# Shaping a nanobody against a Saccharopolyspora monooxygenase

The target is antibiotic biosynthesis monooxygenase from Saccharopolyspora.

Target sequence: MRGIDEVVPGIERPGLVRYRLRGSIVAPDQRPANLVAVRTVDTDGHDAARHLVTDVHDRIAGPPLPQGLVAAHFHISTDGTRVLLYEEWTDAESATTSTHHTEPLTPSNLYHLHRSLTRVS

Starting nanobody, numbered sequentially along the chain: QVQLQESGGGLVQAGDSLRLSCAASGRTSDLYAMGWFRQAPGKEREFVAGINLSLGRTHYADFVKGRFTISRDNVKNTVYLQMNSLKPEDTAVYYCAASEDLSAWGYPQEYDYWGQGTQVTVSS

Modelled complex:
Amino acid sequence: MRGIDEVVPGIERPGLVRYRLRGSIVAPDQRPANLVAVRTVDTDGHDAARHLVTDVHDRIAGPPLPQGLVAAHFHISTDGTRVLLYEEWTDAESATTSTHHTEPLTPSNLYHLHRSLTRVS
Amino acid sequence: QVQLQESGGGLVQAGDSLRLSCAASGRTSDLYAMGWFRQAPGKEREFVAGINLSLGRTHYADFVKGRFTISRDNVKNTVYLQMNSLKPEDTAVYYCAASEDLSAWGYPQEYDYWGQGTQVTVSS
Repeated sequence: MRGIDEVVPGIERPGLVRYRLRGSIVAPDQRPANLVAVRTVDTDGHDAARHLVTDVHDRIAGPPLPQGLVAAHFHISTDGTRVLLYEEWTDAESATTSTHHTEPLTPSNLYHLHRSLTRVS
Repeated sequence: QVQLQESGGGLVQAGDSLRLSCAASGRTSDLYAMGWFRQAPGKEREFVAGINLSLGRTHYADFVKGRFTISRDNVKNTVYLQMNSLKPEDTAVYYCAASEDLSAWGYPQEYDYWGQGTQVTVSS
């Protein structure tokens, strides 16, 4: 069940980029996410995008998963020219001390998440 | 819109080898993974081996212990399962599966397309 109804905002960029979710890494221990990192990179067509997404996914999936990672969601634009990686982290320090080898992915935008609280008890 | 066709099953004796084939046809350009699962009577379908179609990386269930090898023919969209040193406990219906999810690993729900299955029976 994979759709492309989700639109990821590109606040300062003109135009709407449509993405398809191609896979996810979800940490098994269900920790709440408090920070989001969004990374994008242009690619030379669909094959390049697929290779990049697969390579980065495999590097992140470990084991072990990077400390503090809650989830990573991998997207390719519908025209195959752009990759978007949506990462969820427990805290900014974990996200910024990353050694999870996201090269050659370009700089991320970091957003503090004002989350809907899932009841703890 | 992907069709998977397994072949190569049969009756063999313990210690024998067997090679299964799975041909994919239809809209195969969106596939990221293919794999083999098996199901013995009264049991749940279990993962055997998988291959990433972009990078060619392979992975195996622990019970395989180097006896089985998954491989692919890049030209024909076909994957193979070479099964060596077969044991009676390997008796099962073997299913080919394919996924549009690059994260597909070893859980059946990660796979979008399934073949009809091919019977492997290993007698002692």

Every structure and every statement about binding here comes from computer modelling, with nothing measured.

## The three binding loops

The first variant puts glutamine in place of Asn52 in the binder's CDR2, and it ranks lower than the starting design. The substitution keeps the amide group and extends its reach by one carbon. The model cannot place either design reliably on the target, so no contact explains the difference. The starting design remains the incumbent, the best design so far.

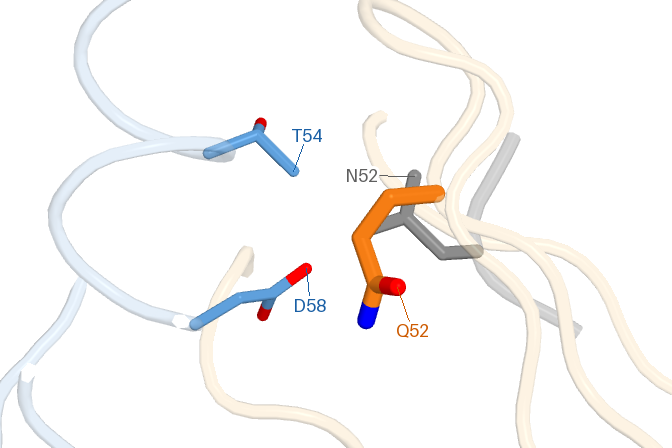
Glutamine in place of binder Asn52 near target Thr54 and Asp58, with the old side chain gray, the new one orange and target residues blue. Only one of the repeated predictions is pictured each time, with dashes for its possible hydrogen bonds; the discussion ignores those that don't recur across predictions.

Methionine in place of Leu102, in CDR3, is expected to hurt. A branched hydrophobic side chain gives way to a more flexible, unbranched one. The binding position is still uncertain, and leucine stays.

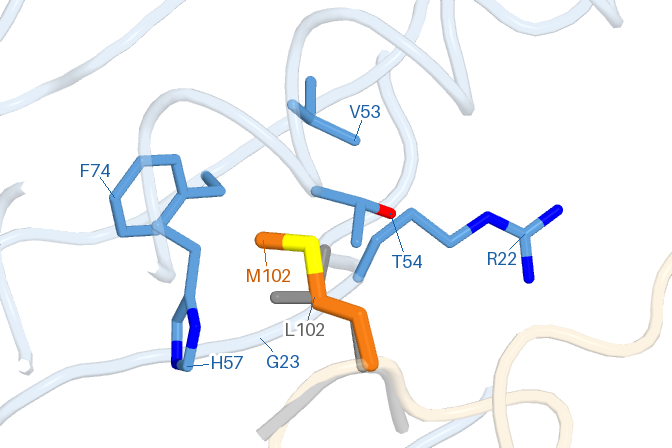
Methionine in place of binder Leu102, with target Arg22, Val53, Thr54 and His57.

With tryptophan in place of Tyr32, in CDR1, the predicted effect is negative. The larger ring offers more surface for packing, but the model finds no dependable placement that uses it.

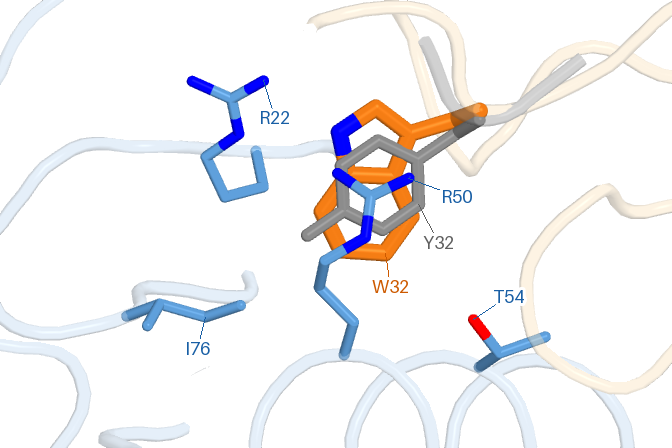
Tryptophan in place of binder Tyr32, with target Arg22, Arg50, Thr54 and Ile76.

The next variant has tyrosine in place of Asp30, methionine in place of Leu31 and histidine in place of Tyr32. It is less likely to bind, by the model. This stretch of CDR1 loses a negative charge and changes shape, but without a settled complex the cause is unclear.

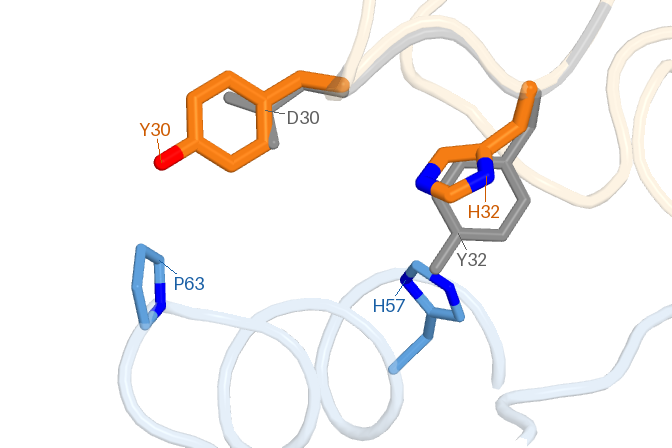
Histidine in place of binder Tyr32 and tyrosine in place of Asp30, with target His57 and Pro63 and the old binder overlaid on the new pose.

Alanine in place of Glu100 ranks lower. It removes an acidic side chain from CDR3, although there is no trustworthy contact with which to connect the loss.

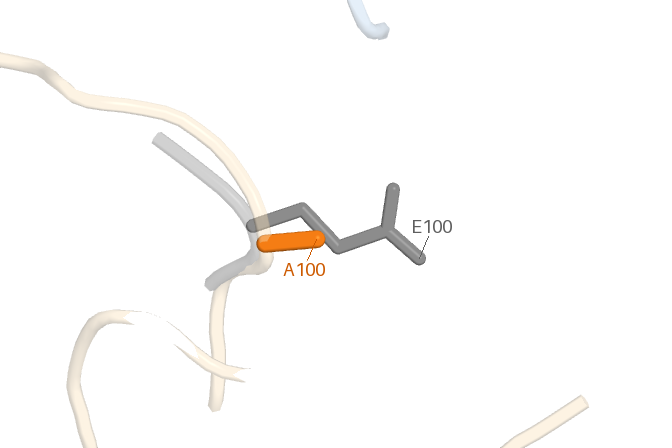
Alanine in place of binder Glu100, with the old binder overlaid on the new pose and no target residue close enough to draw.

Leucine in place of Ser103, also in CDR3, has a negative predicted effect. It exchanges a small hydrogen-bonding group for hydrocarbon bulk, and the binder's position remains unresolved.

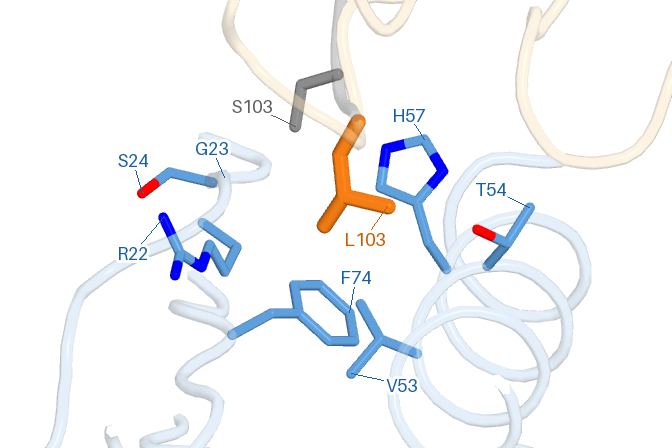
Leucine in place of binder Ser103, with target Gly23, Ser24, His57 and their neighbors.

Threonine in place of Ser29, phenylalanine in place of Arg57 and glycine in place of Ser103 are together expected to hurt. The variant alters all three loops, removing a positive charge from CDR2 and probably loosening CDR3. Again there are no reliable contacts to interpret, and the starting design is retained.

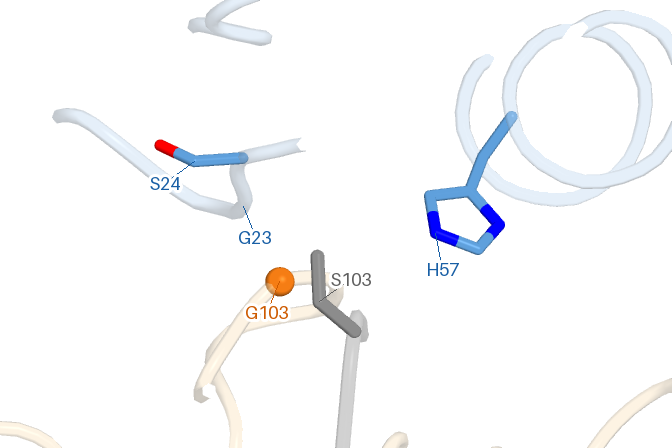
Glycine in place of binder Ser103, with target Gly23, Ser24 and His57.

## The target's helical face and neighboring strand

A variant with aspartate in place of Ser29, glutamine in place of Asn52 and methionine in place of Ser54 ranks higher. The model now gives a credible complex. The backbone of binder Asp29 hydrogen-bonds to target Arg50, binder Gln52 rests against target Thr54, and binder Met54 lies across target Arg50, His51 and Thr54.

These target residues sit on a helical face, where positions three or four apart point roughly the same way. A long, flexible methionine can plausibly span them better than serine can. Credit belongs to the combination, however: Gln52 alone ranked lower, and the other two substitutions are not tested singly. All three pass into the new incumbent.

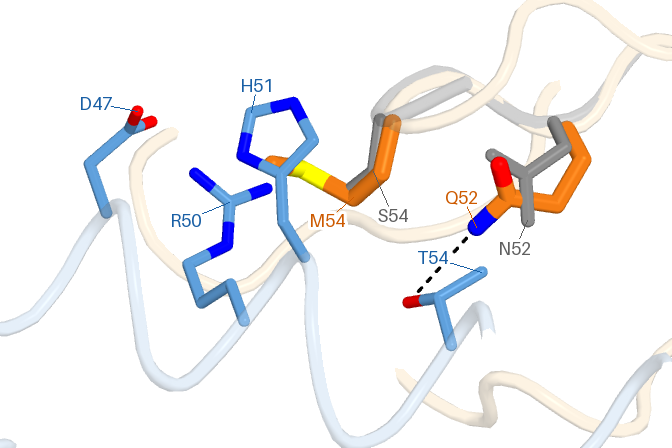
Methionine in place of binder Ser54 and glutamine in place of Asn52, with target Asp47, Arg50, His51 and Thr54.

Serine in place of Met54, with glutamine in place of both Asp101 and Ser103, makes the design much less likely to bind, by the model. In the incumbent, binder Met54 covers the helical face, while binder Ser103 hydrogen-bonds to target His57 and to the backbone of target Ser24. Binder Asp101 only grazes target Arg22 and Gly23, on a strand.

The variant has no dependable placement. Shortening residue 54 may remove useful packing, and lengthening residue 103 may misplace its polar group, but the effects cannot be separated. The incumbent stands.

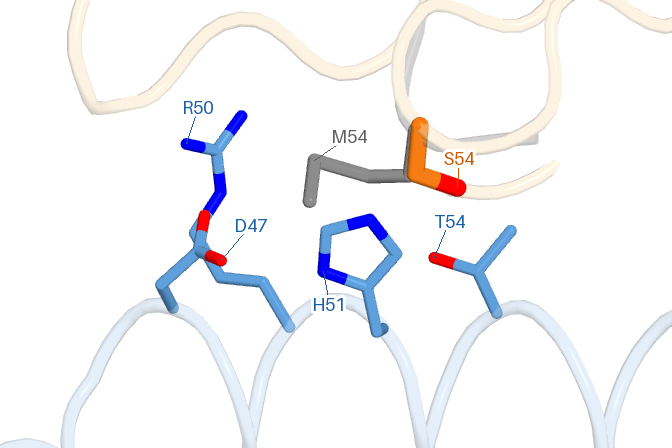
Serine in place of binder Met54, with target Asp47, Arg50, His51 and Thr54 and the variant overlaid on the earlier pose.

Isoleucine in place of Ala33, in CDR1, is expected to help. Neither side chain makes a lasting contact with the target, and the changes appear elsewhere. Binder Glu100 gains a salt bridge and a backbone hydrogen bond to target Arg22, while binder Ser103 loses its hydrogen bond to target His57.

The effect is presumably indirect, with the larger side chain adjusting how the loops sit against one another. A residue can thus matter to a predicted interface without being part of it. Ile33 joins the incumbent.

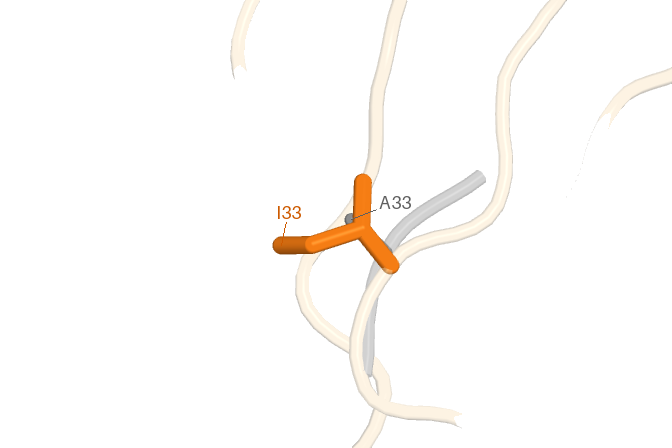
Isoleucine in place of binder Ala33, with no target residue close enough to draw.

For tyrosine in place of Met54, aspartate in place of Glu100 and tyrosine in place of Leu102, the predicted effect is strongly negative. All three original residues engage the target. Binder Met54 packs along the helical face and hydrogen-bonds through its backbone to target His51, and binder Glu100 pairs with target Arg22. Binder Leu102 joins its backbone to that of target Arg22 by a hydrogen bond, while nestling against that residue and target Val53 and His57.

The model can no longer settle on a complex. The rigid rings may fit poorly, or the shorter acid may fall short of the arginine. None of the substitutions is kept.

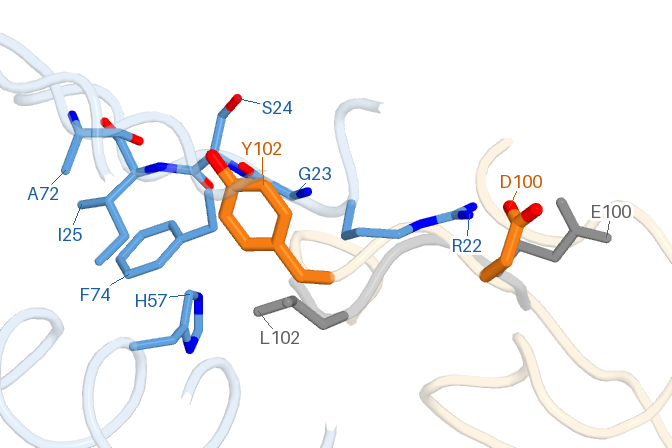
Tyrosine in place of binder Leu102 and aspartate in place of Glu100, with target Arg22, Gly23, Ser24, His57 and Phe74 and the variant overlaid on the earlier pose.

## Around target Arg22 and Arg50

Leucine in place of Tyr32, alanine in place of Ser99 and asparagine in place of Ser103 produce a variant that ranks much higher. Binder Tyr32 lay against target Arg50, whereas Leu32 touches both Arg50 and Arg22 of the target. Arginine has a hydrocarbon stem beneath its charged tip, which probably suits a compact aliphatic partner. Binder Asn103 keeps the hydrogen bond to the backbone of target Ser24 but no longer leans on target His57. Binder residue 99 makes no persistent target contact in either form.

Other contacts shift too. The backbone of binder Thr28 gains a hydrogen bond to target Arg50, and binder Asp30 takes up packing against target Arg22 as binder Leu102 gives it up. Binder Gln52 switches its hydrogen bond from target Thr54 to Asp58, and binder Met54 loses its backbone bond to target His51. The predicted gain cannot be assigned to one substitution, and all three are carried forward.

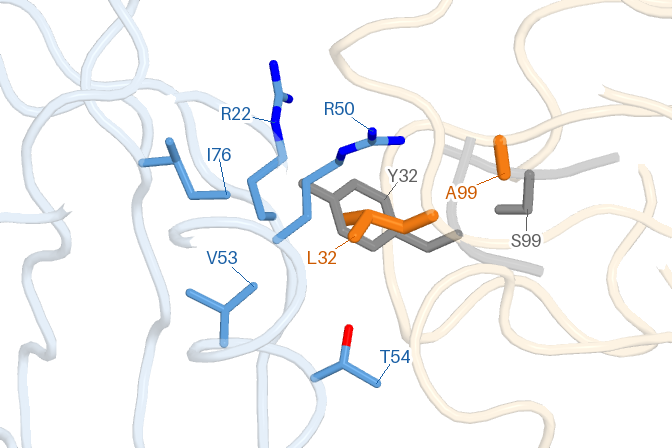
Leucine in place of binder Tyr32 and alanine in place of Ser99, with target Arg22, Arg50, Val53, Thr54 and Ile76.

Phenylalanine in place of Leu55, in CDR2, is expected to hurt badly. Binder Leu55 sits against target His51, Thr54 and Asp55. The phenylalanine instead meets target Gly23, Ser24, Val53, His57 and Phe74, because the nanobody adopts a different pose. The ring may be hard to accommodate in the original arrangement, and finding new neighbors does not make up for leaving it. Leucine is retained.

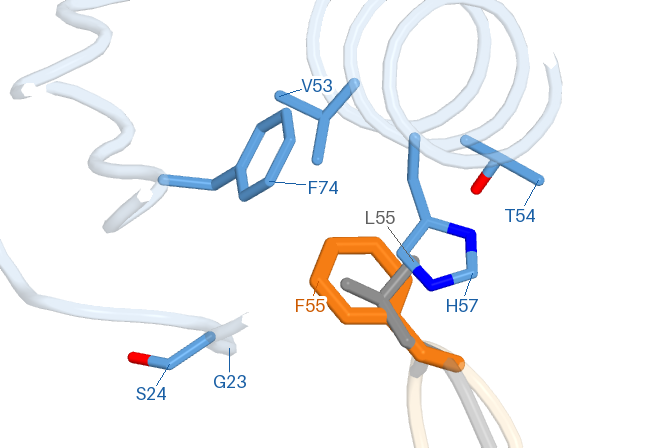
Phenylalanine in place of binder Leu55, with target Gly23, Ser24, Val53, His57 and Phe74 and the old binder overlaid on the new pose.

The variant with valine in place of Asp30, phenylalanine in place of Leu31 and isoleucine in place of Asp101 ranks far lower. Binder Asp30 packed against target Arg22 and formed a salt bridge with it, while valine merely brushes target Arg50. Binder residue 31 keeps its backbone hydrogen bond to target Arg50. Binder Ile101 makes fuller contact with target Leu21 and Arg22 than the aspartate did.

Elsewhere, binder Thr28 and Gln52 lose their hydrogen bonds to target Arg50 and Asp58, respectively, and binder Leu55 slips away from target His51. The added hydrophobic contact seems a poor exchange for these losses and the salt bridge, though no single substitution can be blamed. The incumbent is unchanged.

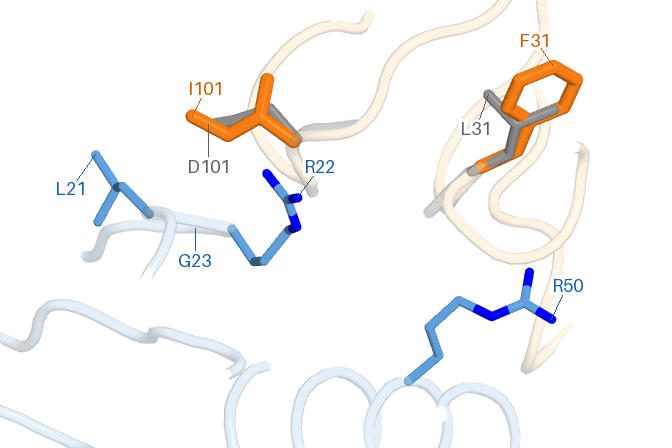
Isoleucine in place of binder Asp101 and phenylalanine in place of Leu31, with target Leu21, Arg22, Gly23 and Arg50.

## Contacts around target Thr54

With valine in place of Leu102, the design is far less likely to bind, by the model. In the incumbent, this leucine ties two parts of the target together: its backbone hydrogen-bonds to the strand backbone at Arg22, and its side chain reaches Val53, Thr54 and His57 on the helical face. With valine, no convincing complex emerges.

Valine is shorter and branches closer to the backbone, so it may be unable to do both jobs. Methionine here also ranked lower in the starting design, as did the later variant containing tyrosine. The shape of leucine therefore appears to matter beyond its hydrophobicity, and it stays.

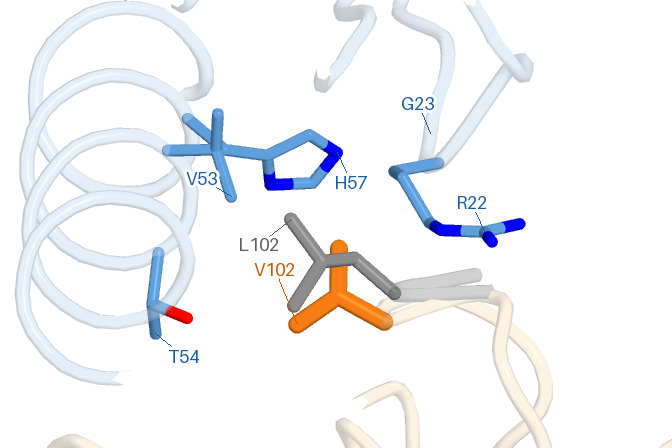
Valine in place of binder Leu102, with target Arg22, Val53, Thr54 and His57 and the variant overlaid on the earlier pose.

Tyrosine in place of Gln52 has a negative predicted effect. Both side chains contact target Thr54, but only glutamine hydrogen-bonds to target Asp58. Binder Met54 also loses touch with target Thr54.

CDR1 rearranges its contacts as well. Binder Asp29 gains a backbone hydrogen bond to target His46, and binder Asp30 gains a salt bridge to target Arg20 and a backbone hydrogen bond to target Arg22. Meanwhile, Asp30 stops packing against Arg22, and binder Thr28 loses its bond to target Arg50. The new polar contacts apparently fail to offset the losses, so Gln52 remains.

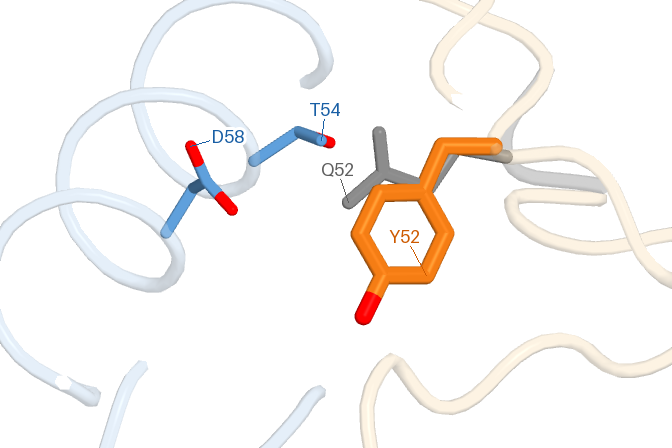
Tyrosine in place of binder Gln52, with target Thr54 and Asp58.

## The resulting interface

The best design overall is the incumbent carrying Asp29, Leu32, Ile33, Gln52, Met54, Ala99 and Asn103. It ranks far higher than the starting nanobody, and the model is confident of its interface.

Final sequence: QVQLQESGGGLVQAGDSLRLSCAASGRTDDLLIMGWFRQAPGKEREFVAGIQLMLGRTHYADFVKGRFTISRDNVKNTVYLQMNSLKPEDTAVYYCAAAEDLNAWGYPQEYDYWGQGTQVTVSS

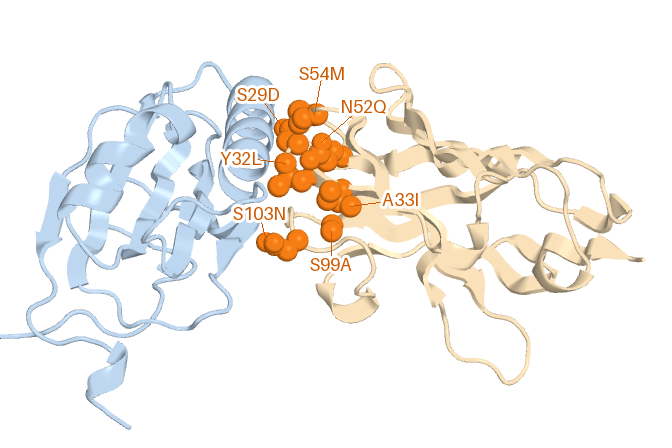
The final complex, with the target pale blue, the binder pale orange and side chains that differ from the start shown as orange spheres.

The predictions favor a binder that spans the target's strand at Arg22 to Ser24 and its helical face from His46 to Asp58. Target Arg22 is matched by acidic side chains, binder Asp30 and Glu100, with binder Leu32 packed against both it and target Arg50. Arg50 also hydrogen-bonds to the binder backbone at Thr28, Asp29 and Leu31, so the conformation of CDR1 probably matters as much as its side chains.

Along the helical face, the model favors nonaromatic hydrophobic residues: binder Met54 and Leu55 around target His51 and Thr54, and binder Leu102 against target Val53, Thr54 and His57. Polar partners complete the interface. Binder Gln52 and Arg57 meet target Asp58 through a hydrogen bond and a salt bridge, respectively, and a short polar residue at binder position 103 reaches the backbone of target Ser24. Just outside the contact surface, isoleucine is preferred to alanine at binder position 33.

The predictions argue against aromatic rings at binder positions 52 and 55 and against shortening Leu102. With less certainty, because those substitutions came in groups, they also discourage replacing Met54 or disturbing the acids that face target Arg22.